# Substitutions in a minibinder against a RelE/ParE family toxin

The target was a type II toxin-antitoxin system RelE/ParE family toxin from Brevundimonas.

Target sequence: MAVLIVVAQTAAFTAQARAEGMTEAEITTAINIIAANPTGGVSLGGGLYKVRVPREGSGKSGGYRVVTLYVSDNAPVVLLAVLSKSNAANFTPRALAAMKDVAKTLKSGMRP

Starting binder sequence: DPRVAAEVRAVRALLRRIARALLVSRRNRRRRKRNLHFVASIIRNPALSKLFLPGFRVYVVAQPARRGDLDDD

Backbone model:
């Protein structure tokens, strides 16, 4: 028996993935990792998770960091942001605050 | 915006096609309905529209059932 998991990209994630040169195969890997365990990343609070995704040729410590919003399987898991370790060690406090504001808007859309 | 409506129609069609291909439990039918509702709300809510468009992309993934996911009448 299979369970349906929906994953949706924001415009911000799409632009950031393009800027990072993230390949379609790498995006597919990220989606499969996230769908297999939507709560498996580091919790940032409010349903936000930071998920490590392998980058081809970079090994375990050099991959991507993806921020997701997950509330329940009754709404899509939303890809909010991506950053490679080669560009920055972590998301800035300003970026995290902005993602929390986006998450608030998204969660309001998830309540029928 | 006709581009927004076209994207939502495409996502609805994809979700319906994937749901027909899966063995559908009561829980999966509720998930499909709720996910379709969220996608439809993107058109009605400018705050959501600007977060997803342009370049909106949706993926549907079948995963092995978990504890609690097997609750089917």
């Amino acid at each position: 028996m299979a369970v349906l998991i929906v994953v949706a990209q924001t415009a911000a994630f799409t632009a950031q993935a393009r800027a990072e040169g993230m390949t379609e195969a790498e995006i597919t890997t990220a989606i499969n990792i996230i769908a297999a365990n939507p709560t498996g990343g580091v919790s940032l609070g409010g349903g936000l998770y930071k998920v490590r995704v392998p980058r081809e040729g970079s090994g375990k410590s050099g991959g991507y960091r993806v921020v997701t919003l997950y509330v329940s399987d009754n709404a899509p898991v939303v890809l909010l942001a991506v950053l490679s370790k080669s560009n920055a060690a972590n998301f800035t406090p300003r970026a995290l605050a902005a993602m929390k504001d986006v998450a608030k808007t998204l969660k309001s859309g998830m309540r029928p | 915006d006709p581009r927004v409506a076209a994207e939502v129609r495409a996502v609805r069609a994809l979700l319906r096609r994937i749901a027909r291909a899966l063995l559908v439990s009561r829980r999966n039918r509720r998930r499909r309905k709720r996910n379709l509702h969220f996608v439809a709300s993107i058109i009605r809510n400018p705050a959501l529209s600007k977060l997803f468009l342009p370049g909106f992309r949706v993926y549907v993934v079948a995963q092995p059932a978990r504890r609690g996911d097997l609750d089917d009448d």

All structures, and all gains, losses and ties in binding, were computed rather than measured.

## N28K + F52W

In the starting binder, N28 in helix 2 hydrogen-bonded to the backbone of target A2, and F52 in helix 3 nestled among target Q9, T10, V78 and L106. N28K + F52W rendered the binder far less potent in the prediction. No reliable pose emerged. Tryptophan may have been too bulky for its site, although the lysine could also have been responsible.

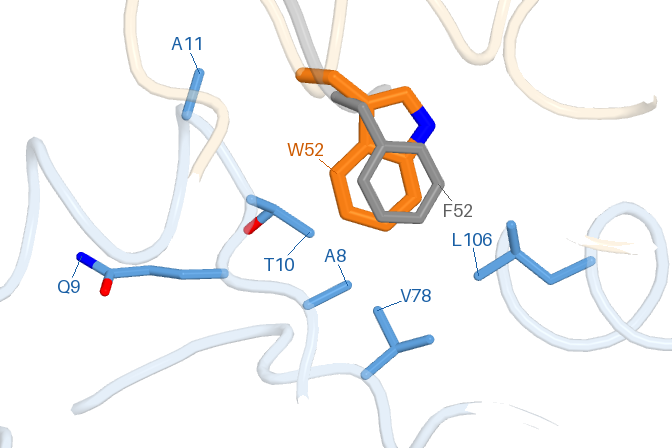
F52W near target Q9, T10, V78 and L106, with the old side chain gray, the new one orange and target residues blue. In every panel, a dashed line is a polar contact in that particular model; only those that persist from model to model count as bonds in the text.

## R31H + P54I

Binder R31, in helix 2, touched target V3 and formed a salt bridge with target D73, while loop residue P54 grazed target A11. Swapping in R31H + P54I left a much weaker predicted binder. Its placement was uncertain, but the shorter, mostly neutral histidine would be a poor partner for aspartate, and removing proline could have loosened the loop.

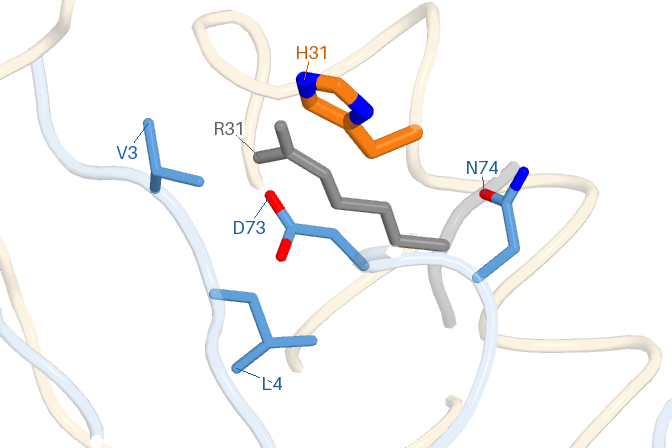
R31H near target V3 and D73, with the variant laid onto the earlier design's pose.

## L15P + F38M + L51Q

Binder L15, in helix 1, only brushed target V6. F38, in helix 2, lay against target P76, G109 and M110, and L51, in helix 3, against target V102, T105 and L106, with a backbone bond to target A11. In the model, L15P + F38M + L51Q appeared to worsen binding. Without a dependable pose, the cause remained open: proline disrupts helices, methionine lacks a flat ring, and glutamine is polar for such a greasy patch.

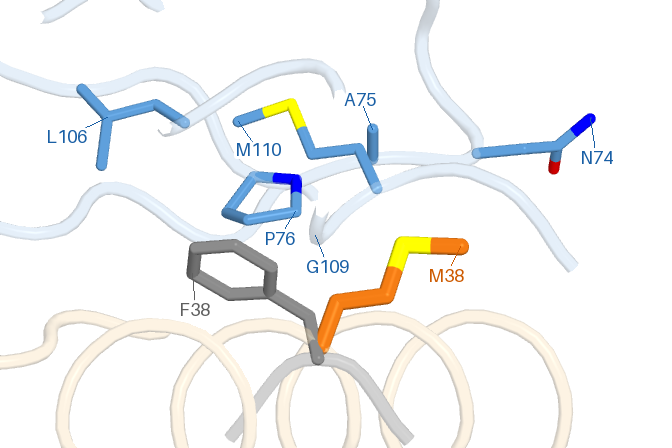
F38M near target P76, G109 and M110.

## N35Y + V60W

Binder N35, in helix 2, fitted against target V6, A75 and P76 and hydrogen-bonded to the backbone of target D73. V60, on the binder's strand, touched target L4. The N35Y + V60W variant's predicted engagement with the target faded. The complex could not be modelled with confidence, and either large ring may have crowded a site suited to a compact residue.

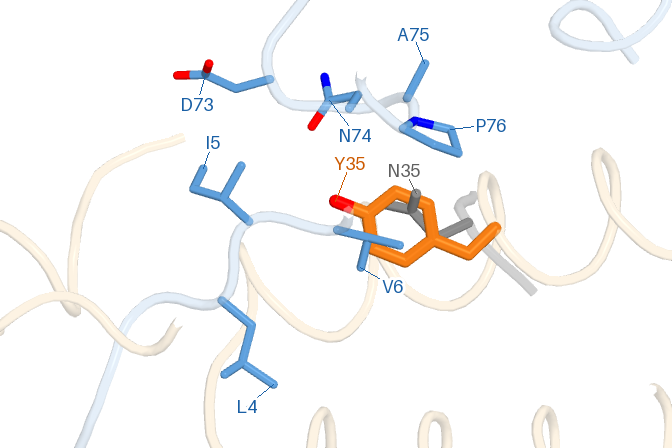
N35Y near target V6, D73, A75 and P76.

## L22V + F52I

Binder L22, in helix 1, rested on target L4, and F52 occupied its site beside target V78 and L106. The predicted affinity conferred by L22V + F52I trailed that of the starting binder, still the best design so far. No trustworthy pose was found. Both replacements were hydrophobic but smaller and beta-branched, so they may have filled their sites less well.

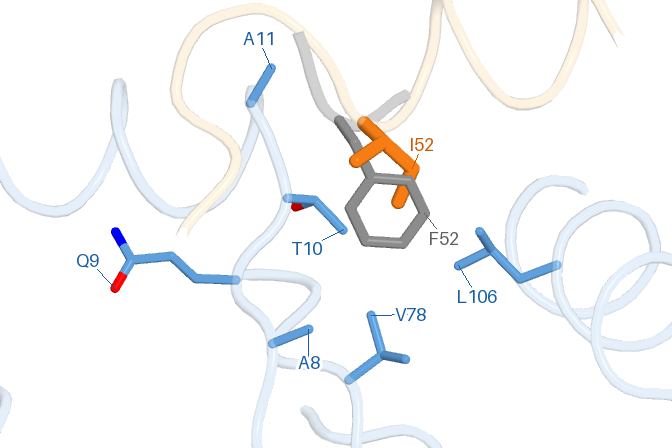
F52I near target Q9, T10, V78 and L106.

## L14A + Y59D

Binder L14, in helix 1, made no lasting target contact. Y59, on the strand, paired with the backbone of target V7, lay against target V7, Q9 and I31, and hydrogen-bonded to Q9. With L14A + Y59D, the binder was predicted to outperform the starting design, and both substitutions were carried forward.

D59 kept the backbone pairing and the I31 contact, A14 stayed off the interface, and binder L48 lost touch with target T105. These contacts did not explain the gain, but they suggested that the tyrosine ring was dispensable.

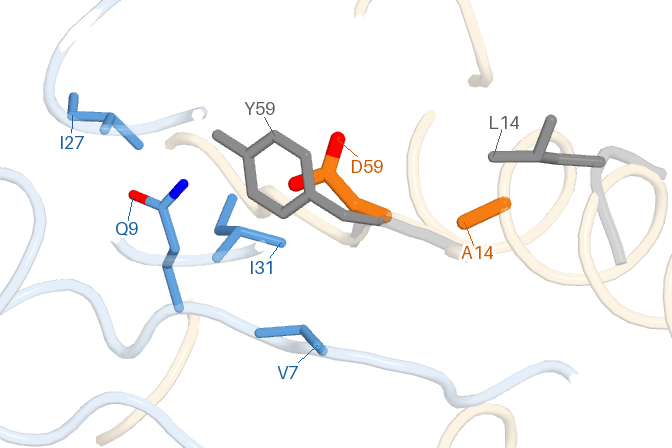
Y59D, from the L14A + Y59D variant, near target V7, Q9 and I31.

## F52A + R57K

Binder F52 still sat beside target V78 and L106. Strand residue R57 paired with the backbone of target Q9 and formed a salt bridge with target E24. F52A + R57K made the binder far less potent in the model than the best design so far.

A52 merely skimmed target A11, while K57 kept the backbone pairing but lost the salt bridge. New contacts from binder L48 and F56 did not compensate. The vacated hydrophobic site and lysine's shorter reach were both plausible causes.

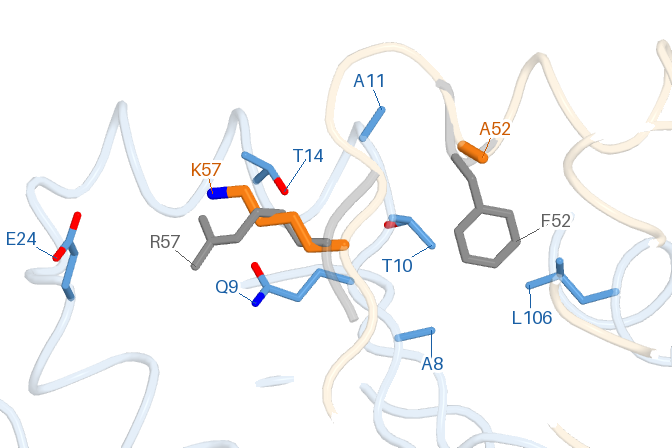
F52A + R57K near target Q9, T10, A11, E24 and L106.

## N35P + L48R + D59F

Binder N35 lay against target V6, A75 and P76, L48 in helix 3 touched target L106, and D59 contacted target V7 and I31. Introducing N35P + L48R + D59F was predicted to give a much weaker binder.

The pose shifted, bringing helix 1 into new contacts. P35 and R48 had no stable target partners, and binder R31 lost its salt bridge, although F59 kept the strand pairing and reached target Q9. Proline probably distorted helix 2, and arginine's charge would suit a leucine neighbour poorly.

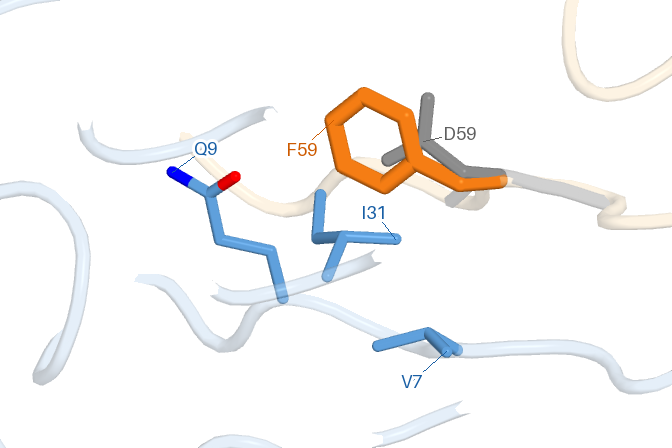
D59F near target V7, Q9 and I31.

## L51Y + F52S

Binder L51 and F52 together covered a largely hydrophobic target surface that included V78, V102 and L106. L51Y + F52S appeared to leave the modelled binder far worse at binding.

Y51 kept the backbone bond to target A11 and touched target T10, A12 and V102, but not T105 or L106. S52 only grazed A11. Binder F38 and I42 picked up contacts with L106, apparently too little to replace the original leucine and phenylalanine.

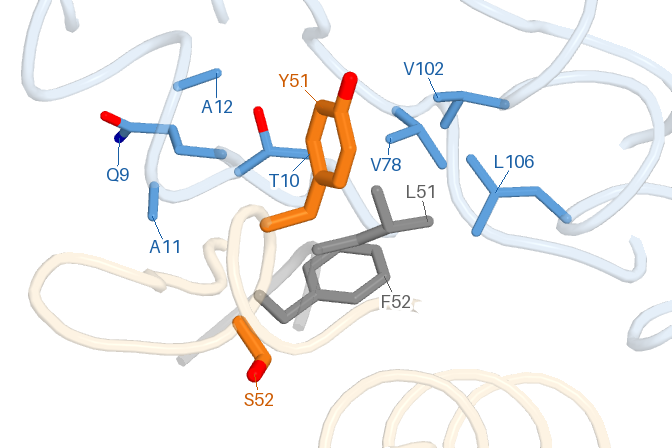
L51Y + F52S near target T10, A11, A12, V78, V102 and L106.

## R31I + N35V + D59L

Binder R31 formed its salt bridge with target D73, N35 bonded to that residue's backbone, and D59 paired with target V7. The R31I + N35V + D59L variant's engagement with the target fell sharply in the prediction. No convincing pose was obtained. All the new side chains were nonpolar, so a loss of polar bonds from helix 2 was one possible explanation.

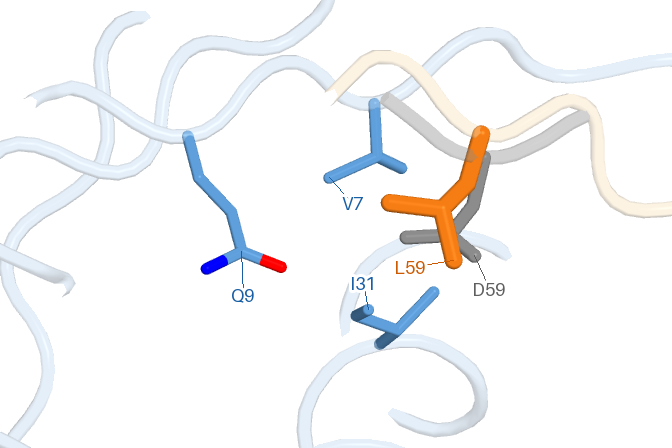
D59L near target V7, Q9 and I31.

## V58F + L70N

Binder V58, on the strand, touched target A8, whereas L70, in helix 4, had no persistent partner. The computed affinity conferred by V58F + L70N roughly equalled that of the best design so far, which was retained.

F58 only brushed target V6, V7 and A8, and N70 remained uninvolved. Backbone hydrogen bonds from helix 2 were rearranged, but the larger ring apparently found no pocket to fill.

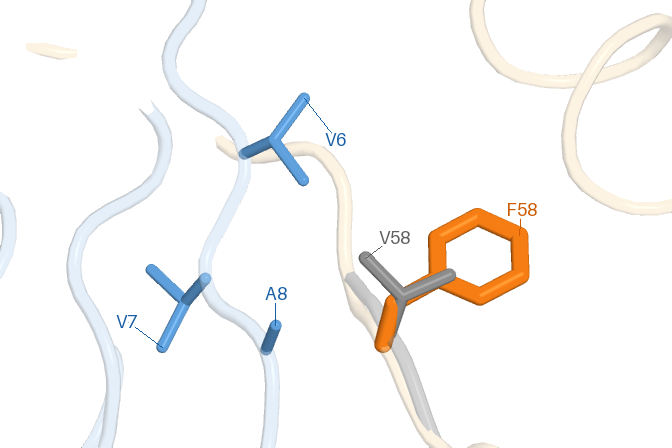
V58F near target V6, V7 and A8.

## N28D + L53K

Binder N28 now lay against target L4, and loop residue L53 lightly touched target A11. With N28D + L53K, the binder was predicted to underperform the best design so far.

D28 kept the L4 contact and added a hydrogen bond to its backbone, K53 still grazed A11, and binder R34 lost target P112. The contacts offered no clear explanation, although placing a charge beside leucine may have been costly.

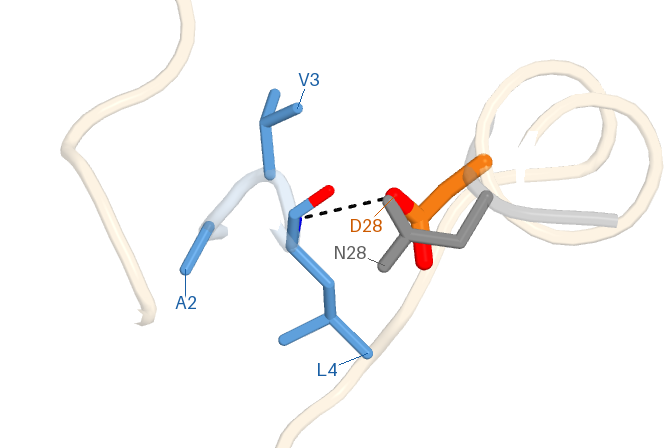
N28D near target A2, V3 and L4.

## L22F + F56A

Binder L22 rested on target L4, and loop residue F56 made only glancing contact with target A8 and Q9. L22F + F56A rendered the binder more potent in the model, and both substitutions were kept.

F22 reached target V6 as well as L4, while A56 skimmed Q9. Binder R31 exchanged its salt bridge for hydrogen bonds to the backbone of target L4 and D73. Broader hydrophobic coverage by F22 was a plausible source of the gain, though its effect was not isolated.

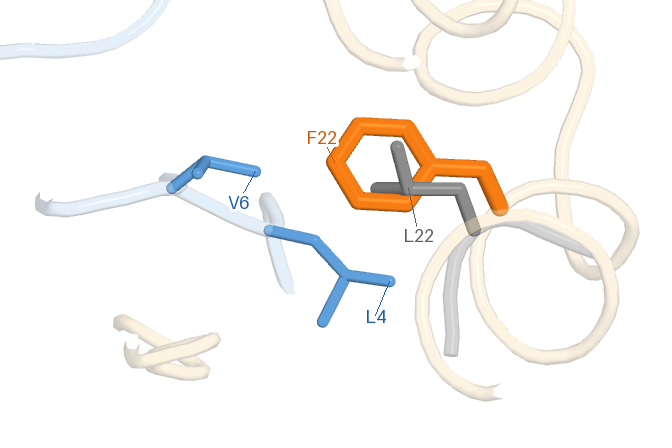
L22F near target L4 and V6.

## L15Y + L23A + H37R

Binder L15 and L23, in helix 1, had no consistent target contacts at this stage. H37, in helix 2, hydrogen-bonded to the backbone of target R111 and touched target P112. Swapping in L15Y + L23A + H37R gave a stronger predicted binder, which became the best design so far.

R37 hydrogen-bonded to the backbone of both R111 and P112, while Y15 and A23 made no lasting target contact. Arginine's reach and positive charge may have suited the end of the target chain, although the helix 1 substitutions could have helped indirectly.

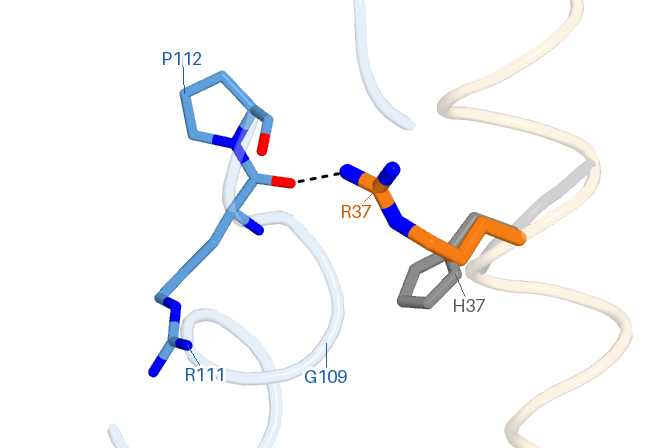
H37R near target R111 and P112.

## I43L + A56L

Binder I43, in helix 2, had no regular target partner, and A56 just reached target Q9. In the model, I43L + A56L left the binder about as good at binding as before, and it was not adopted.

Neither leucine added a firm contact. Binder R27 lost its hold on target V3 and D73 while binder R31 gained contacts with both, perhaps an even exchange.

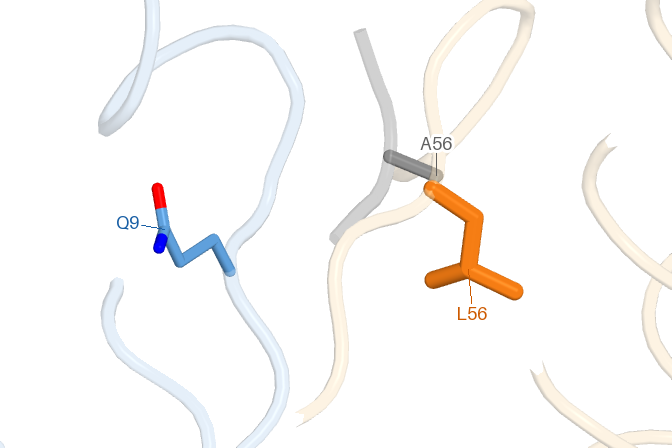
A56L, from the I43L + A56L variant, near target Q9.

## K50A + A56L

Binder K50, in helix 3, lacked a stable target contact, and A56 again lay at the edge of target Q9. The K50A + A56L variant's predicted engagement remained about steady, so the best design so far stood.

A50 stayed clear of the target, L56 only brushed Q9, and binder R27 and R31 traded contacts much as before. Extra bulk at position 56 seemed to offer little.

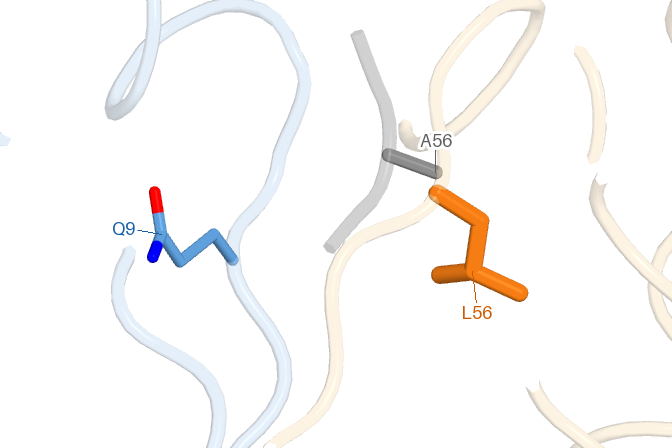
A56L, from the K50A + A56L variant, near target Q9.

## The best design

The best design overall carried L14A + L15Y + L22F + L23A + H37R + F56A + Y59D. It was predicted to bind far better than the starting binder, with a confidently modelled interface.

Final binder sequence: DPRVAAEVRAVRAAYRRIARAFAVSRRNRRRRKRNLRFVASIIRNPALSKLFLPGARVDVVAQPARRGDLDDD

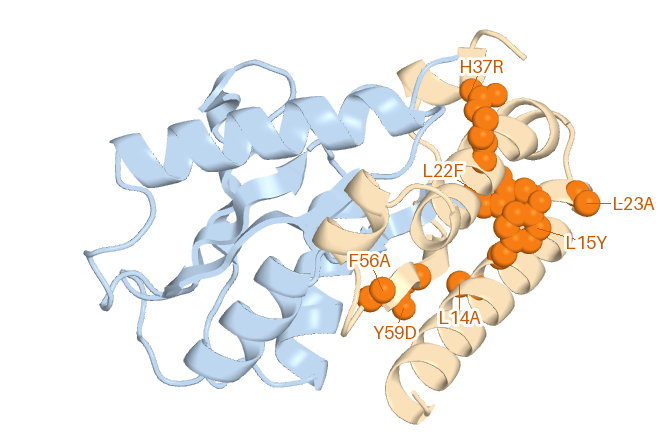
The final complex, with the target pale blue, the binder pale orange and side chains that differ from the start as orange spheres.

## What the predictions favored

The predictions favored a binder that paired its backbone with the target's strand, joining binder positions 57, 59, 61 and 63 to target Q9, V7, I5 and V3. Position 59 did not need an aromatic ring, and R57 added a salt bridge to target E24.

Hydrophobic side chains flanked this pairing. Binder F22 covered target L4 and V6, while F38, L48, L51 and F52 covered the surface around target P76, V78, V102, L106 and M110. Helix 2 supplied polar groups: N28 and a compact N35 bonded to the target backbone, as did R31 and R37, and R27 formed a salt bridge with target D73.

Every variant that replaced binder N28, R31, N35, L51 or F52 lost predicted affinity, as did those placing proline in a helix. Because substitutions always came in groups, these were cautions rather than individual verdicts. The models favored preserving those residues, keeping charge off the hydrophobic patches, and adding bulk where it could reach more target surface, as at position 22, rather than at 56 or 58.